Side-chain substitutions in a nanobody against a bacterial polyketide cyclase

This site on a bacterial polyketide cyclase posed a problem of mixed chemistry. Its strands, loops and helices set hydrophobic side chains beside acidic and basic ones, and covering such a surface takes water away from groups that shed it readily and from groups that hold it tightly.

Target sequence: MASIVREIIVDAPPESVWATVGDFAGGAQRIAPGVFVDCRVEEGDVRALMFADGKIVRERLIARDEQSRRIVWGWLGDEVTHDNTSMQVFAEGEGRSRLVWIHDTLPDELGAWLAAAMDHLVPVFQQTLATEAKPT

Starting nanobody: EVQLLESGGGEVQPGGSLRLSCAASGFTIGDYASSWYRQAPGKQREWVSHINEEGDTYFAESVKGRFTISRDNAKNTLYLQMSSLRAEDTAVYYCARASPLRFRGFDVWGQGTLVTVKP

Co-folded model of the target and the binder:
């Protein structure tokens, strides 16, 4: 199983980061604008995400825990035999957060692609989550 | 060399209509998925509409039923037809070409054209 972990320090308090990360219906578009161009909620705790190239990917919510600020979902598609993606928000002190992002995926061959995608998105998430926290 | 150029913006009364154009150069518009985005003053850029390579169309809920998207491959141009315009539609409108790499989003953006719907 490919198991990929990234930790992201965000210049925003944990409750602000969680307001976006923990929003299964709307958070994906806010955290990665332009990557996920549309998100629609479907029956069965499923979200349909449209990528910029028009590909639609479906994900099922597995777990959401407000107290621990943890959300877990998985890809629903023929390209994966198993996927478990989690985000969890921890306080880092001084109005900052540590976002822990984990992908546990089969087949193993997806691992290099996922790592590259996550590495591209880490600075995107860091910037957008800090921006989302600021008053307009 | 690769460019998108929006035009057709202007002032319009509530309930009015406008057609925005997005001229592509340096590539063939029909070979890529494309979107329209908009940004109102002081707000984040928001997605408006999308057309994929196969010609399927998608819309944000806020514009569904009022806007249509199309392209003319002979003119290498993307269009956004806007109708029943509201004050909330006031924004700079941008067209964008999708990257071939899915996680990178859009790789070509126009400079924008301003649409103002008078109060």
């Amino acid at each position: 199983m490919a198991s990929i972990v990234r930790e992201i320090i965000v210049d925003a308090p944990p409750e602000s980061v969680w307001a976006t990360v923990g929003d299964f219906a709307g958070g994906a578009q806010r955290i990665a604008p332009g990557v996920f161009v549309d998100c629609r909620v479907e029956e069965g705790d499923v979200r349909a995400l449209m990528f910029a190239d028009g590909k639609i990917v479906r994900e099922r919510l597995i777990a959401r825990d407000e107290q621990s600020r943890r959300i877990v979902w998985g890809w629903l598609g023929d390209e994966v035999t198993h996927d478990n993606t989690s985000m969890q928000v921890f306080a880092e002190g001084e109005g900052r957060s540590r976002l822990v992002w984990i992908h546990d995926t089969l087949p193993d061959e997806l691992g290099a692609w996922l790592a590259a995608a996550m590495d591209h998105l880490v600075p995107v998430f860091q910037q957008t989550l800090a921006t989302e926290a600021k008053p307009t | 060399e690769v460019q998108l150029l929006e035009s057709g913006g202007g002032e319009v009364q509530p309930g009015g209509s406008l057609r925005l154009s997005c001229a592509a150069s340096g590539f063939t518009i029909g070979d890529y998925a494309s979107s329209w985005y908009r940004q109102a003053p002081g707000k984040q850029r928001e997605w408006v509409s999308h057309i994929n390579e196969e010609g399927d169309t998608y819309f944000a809920e806020s514009v569904k039923g009022r806007f249509t998207i199309s392209r003319d491959n002979a003119k290498n141009t993307l269009y956004l037809q806007m109708s029943s315009l509201r004050a909330e539609d006031t924004a700079v409108y941008y067209c964008a070409r999708a990257s071939p790499l899915r996680f990178r989003g859009f790789d070509v953006w126009g400079q924008g054209t301003l649409v103002t719907v008078k109060p």

All structures and binding outcomes here were predicted computationally rather than measured. Residues are numbered sequentially along each chain, not by an antibody scheme. Each trial was built on, and compared with, the best design so far.

1. A33E with F59Y was expected to reduce affinity. In the binder, A33 of CDR1 had rested against target D53, while F59 of CDR2 made a backbone hydrogen bond to target R40. The variant could not be placed reliably. Repulsion between glutamate and D53 was plausible, but the substitutions were not separated.

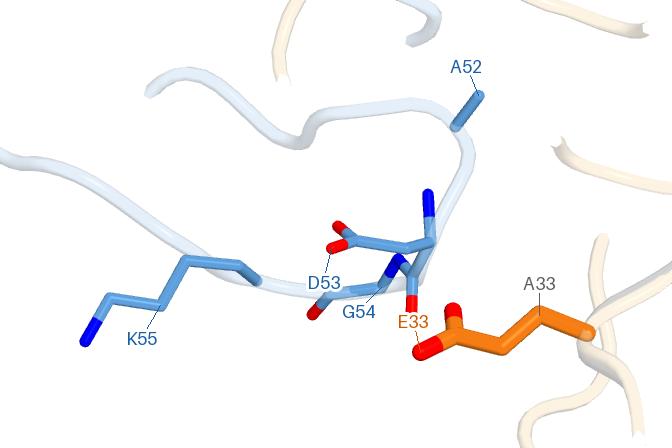
A33E overlaid on the earlier pose, with the old side chain gray, the new one orange and target A52, D53, G54 and K55 blue. Only one of the repeated predictions is pictured each time, with dashes for its possible hydrogen bonds; the discussion ignores those that don't recur across predictions.

2. With A33V alone, the modelled interface deteriorated, and no dependable binding mode emerged. Valine adds no charge, so its branched side chain probably needed more room than alanine had beside target D53. The starting design remained the best so far.

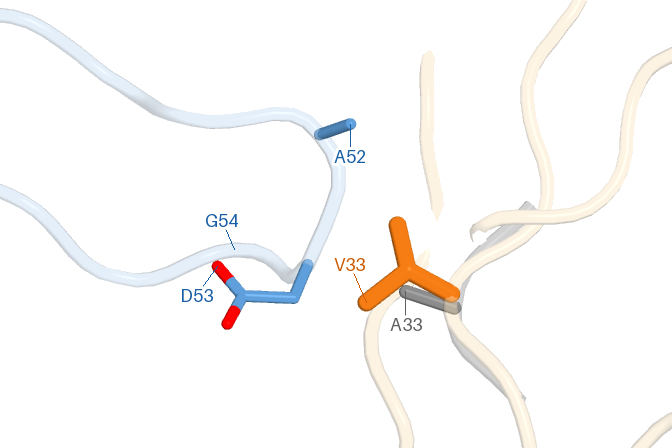
A33V overlaid on the earlier pose beside target A52, D53 and G54.

3. F106Y was expected to enhance affinity greatly and was carried forward. This CDR3 phenylalanine had touched target G34, V37 and A52, and tyrosine retained V37 and A52. A hydroxyl may have suited a partly exposed position, but no new hydrogen bond appeared, and the contacts did not explain the gain.

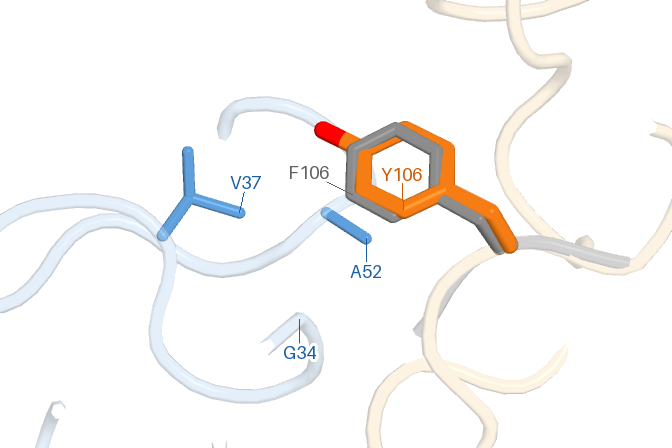
F106Y with target G34, V37 and A52.

4. F103D with G105M made the modelled interface deteriorate sharply, leaving the binder's placement uncertain. In CDR3, F103 had nestled among target F51, W113, A117 and L121, with a backbone hydrogen bond to H120, while G105 grazed target G34, V35 and A52. Burying aspartate in a hydrophobic pocket or crowding the loop with methionine could each have been responsible.

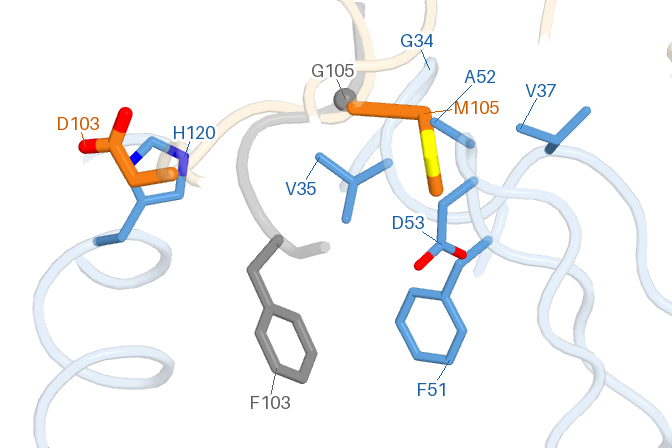
F103D and G105M overlaid on the earlier pose near target G34, V35, F51, A52 and H120.

5. A98I was expected to reduce affinity substantially. This CDR3 alanine had lain against target A52, and the isoleucine variant found no reliable fit. The likely reading was that the target loop approached too closely for a bulky, branched side chain.

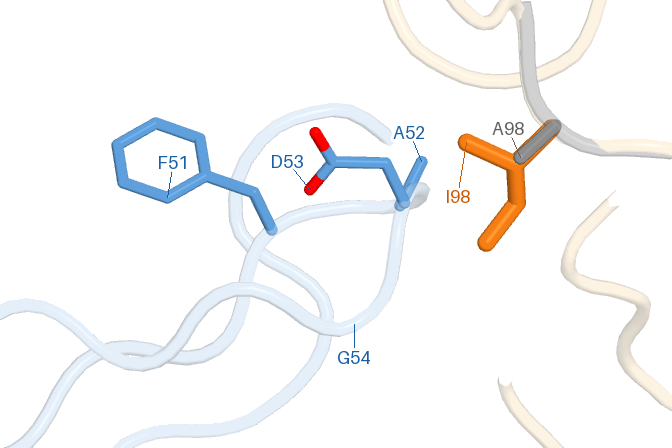
A98I overlaid on the earlier pose beside target F51, A52, D53 and G54.

6. Y106L brought a large deterioration in the modelled interface. Leucine still reached target A52 but lost V37. Elsewhere, binder W47 and H50 lost target M50, and binder Y58 lost target I56, although H50 gained target D53. The aromatic ring seemed to help seat the wider binding face.

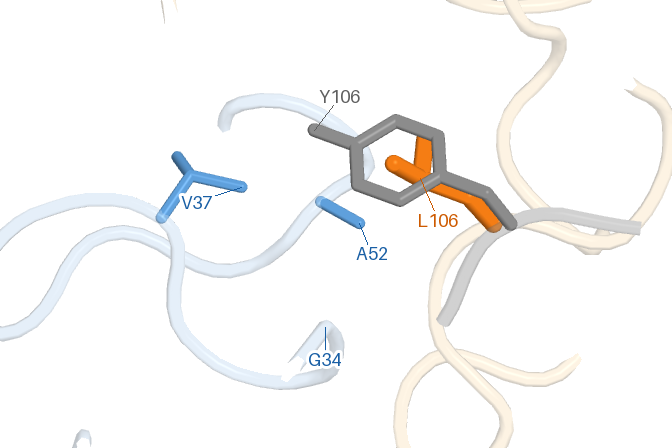
Y106L with target G34, V37 and A52.

7. With R104H, the modelled interface improved, and the substitution was kept. The CDR3 arginine had simply leaned on target H120, whereas histidine both packed against it and formed a hydrogen bond. The compact ring may have positioned a polar atom better than the long, flexible arginine did.

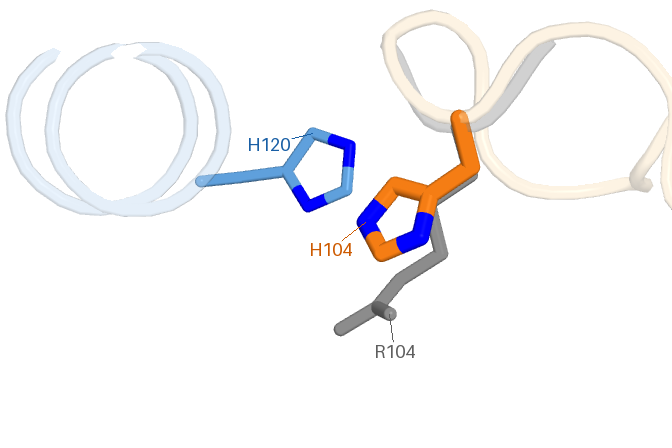
R104H with target H120.

8. R102W with F103W was expected to reduce affinity. Binder R102 had contacted target F51, D53 and K55, forming a salt bridge with D53. W102 instead lay against target V35, F36, F51, W113, A117 and L121, while W103 stayed on the helical patch but lost target V35 and F51. Binder Y106 gained a hydrogen bond to the target's A52 backbone. The lost salt bridge or a poorer fit at 103 may have outweighed the additions.

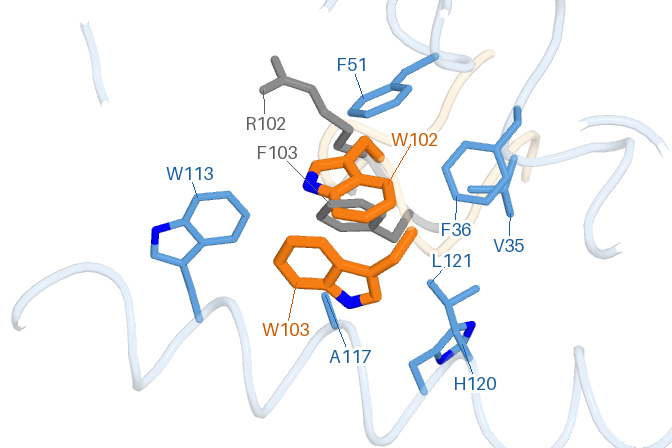
R102W and F103W with target V35, F36, F51, W113, A117, H120 and L121.

9. After Y58W with F103Y, the modelled interface deteriorated markedly. In CDR2, Y58 had touched target M50 and I56, but tryptophan held only M50. Y103 preserved the phenylalanine's contacts except target V35, and binder R102 came close to the similarly charged target K55. This trial alone could not assign the loss to either substitution.

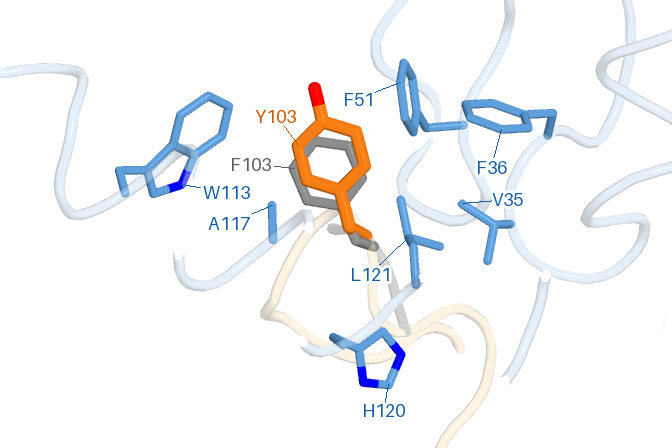
F103Y with target V35, F51, W113, A117, H120 and L121.

10. Y58R with F103Y was expected to enhance affinity, and both were carried forward. R58 gave up target I56 but formed a salt bridge with D38 and packed against M50 and R40, despite the latter's positive charge. Y103 sat as in trial 9, while binder H50 lost target G54 and gained a hydrogen bond to the A52 backbone. Since both trials shared F103Y, their difference favored arginine over tryptophan at 58, probably through charge pairing. The tyrosine's own effect remained unknown.

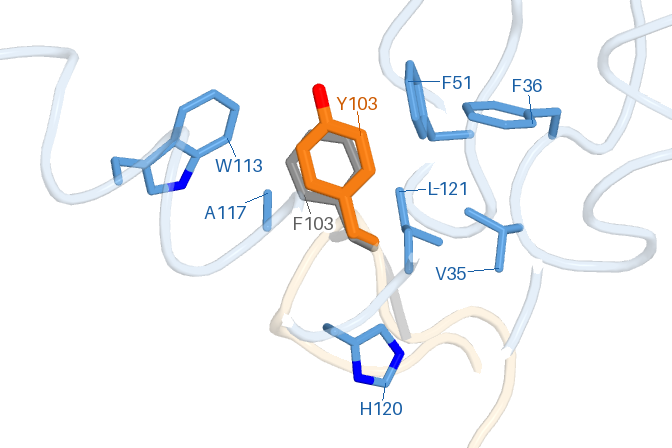
F103Y among target V35, F36, F51, W113, A117, H120 and L121.

11. N52H with Y103Q caused a severe deterioration in the modelled interface, with no trustworthy arrangement of the complex. Binder N52 in CDR2 had only brushed target D53, whereas Y103 had occupied the hydrophobic pocket. Exchanging that ring for a polar amide was the likelier cause, though histidine could have contributed.

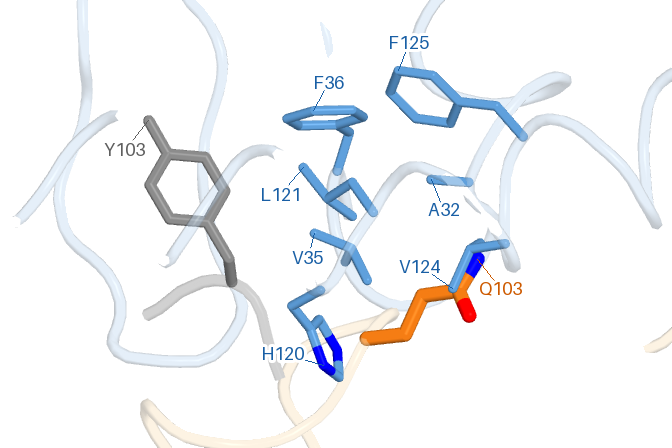
Y103Q overlaid on the earlier pose near target V35, F36, H120, L121, V124 and F125.

12. N52S with Y106S was expected to reduce affinity. S52 had no consistent partner, and S106 merely skimmed target G34 and A52, where tyrosine had covered both along with V37. New contacts from binder Y37 to target V37 and binder A98 to target D53 did not compensate. As in trial 6, the missing ring was a reasonable suspect.

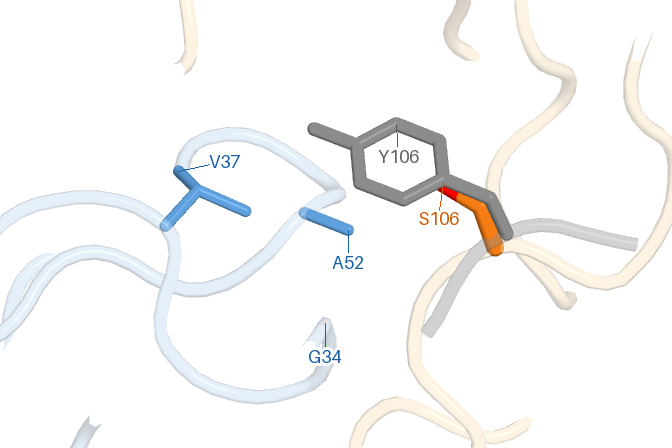
Y106S with target G34, V37 and A52.

13. R58T was expected to reduce affinity greatly, and the binder's orientation became uncertain. Short, neutral threonine could not reproduce arginine's salt bridge with target D38 and probably lacked the reach to cover M50 and R40.

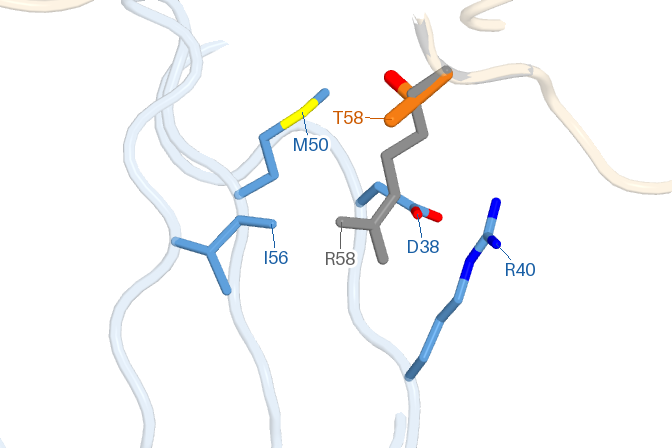
R58T overlaid on the earlier pose near target D38, R40, M50 and I56.

14. E53H left the modelled interface essentially unchanged and was not kept. The binder's CDR2 glutamate had made only glancing contact with target D53, and histidine made no lasting contact. The position was apparently too peripheral for removal of its charge to matter.

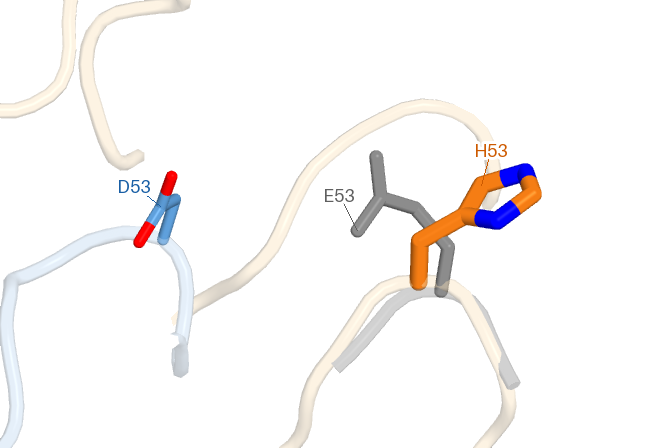
Binder E53H with target D53.

15. With A33R and Y106K together, the modelled interface deteriorated badly, and no credible binding geometry remained. Arginine could in principle have paired with target D53, but probably did not fit in alanine's space. Lysine also replaced the ring over target G34, V37 and A52 with a charged chain, so either substitution could have done the damage.

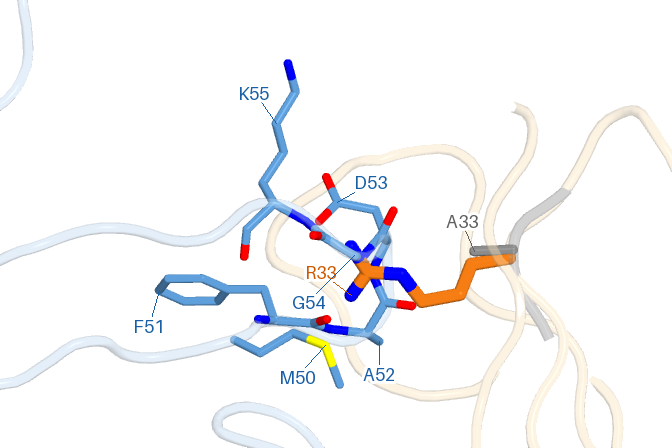
A33R overlaid on the earlier pose near target M50, F51, A52, D53, G54 and K55.

16. Y103V was expected to reduce affinity steeply, and the variant could not be positioned with confidence. Tyrosine had spanned target F51, W113, A117 and L121. Valine is hydrophobic but short, which suggested that this pocket also required the reach and breadth of a ring.

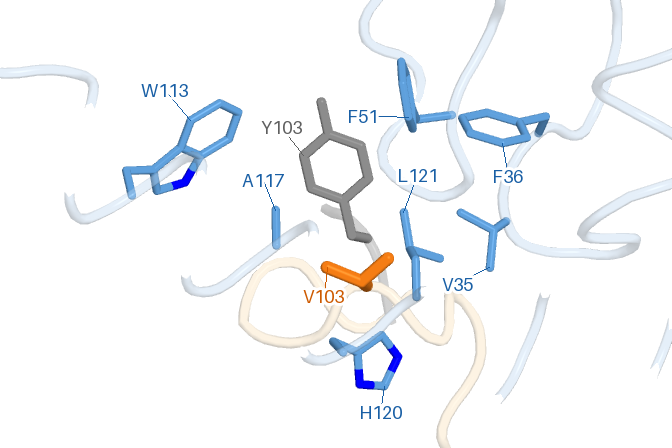
Y103V overlaid on the earlier pose among target F51, W113, A117, H120 and L121.

17. A98I, repeated on the best design so far, again made the modelled interface deteriorate sharply. Alanine had still rested on target A52, and isoleucine again gave no reliable complex. The substitutions kept since trial 5 had apparently opened no extra room.

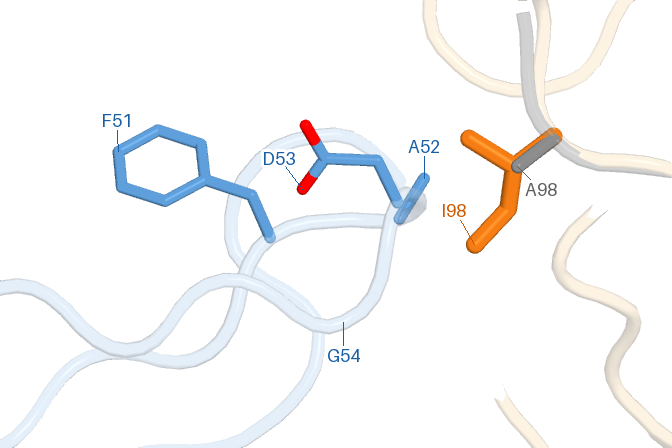
A98I overlaid on the earlier pose near target F51, A52, D53 and G54.

The best design overall came from trial 10 and carried Y58R, F103Y, R104H and F106Y. Its interface was confidently modelled, and its predicted binding was far better than the starting design's.

Final nanobody: EVQLLESGGGEVQPGGSLRLSCAASGFTIGDYASSWYRQAPGKQREWVSHINEEGDTRFAESVKGRFTISRDNAKNTLYLQMSSLRAEDTAVYYCARASPLRYHGYDVWGQGTLVTVKP

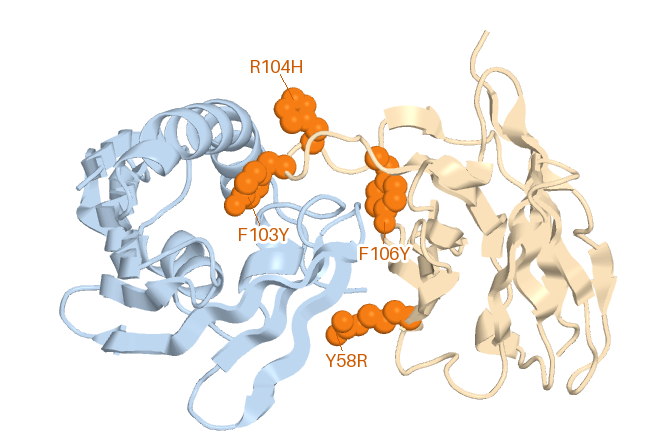
The whole final complex, with the target pale blue, the binder pale orange and side chains that differ from the start as orange spheres.

For this target, the predictions favored aromatic rings in the binder's CDR3: phenylalanine or tyrosine at 103 for the pocket of target F51, W113, A117 and L121, and tyrosine at 106 over target V37 and A52. Histidine was preferred at 104 beside target H120, although its hydrogen bond did not persist in the final model. Arginines at 58 and 102 complemented target D38 and D53. Binder W47, from the framework, and H50 covered target M50, but neither was varied.

The predictions also favored keeping alanine at binder positions 33 and 98, close against the target's A52 and D53 loop. They argued against larger side chains there, against nonaromatic residues at 103 or 106, and against giving up either salt bridge, even for a large hydrophobic side chain.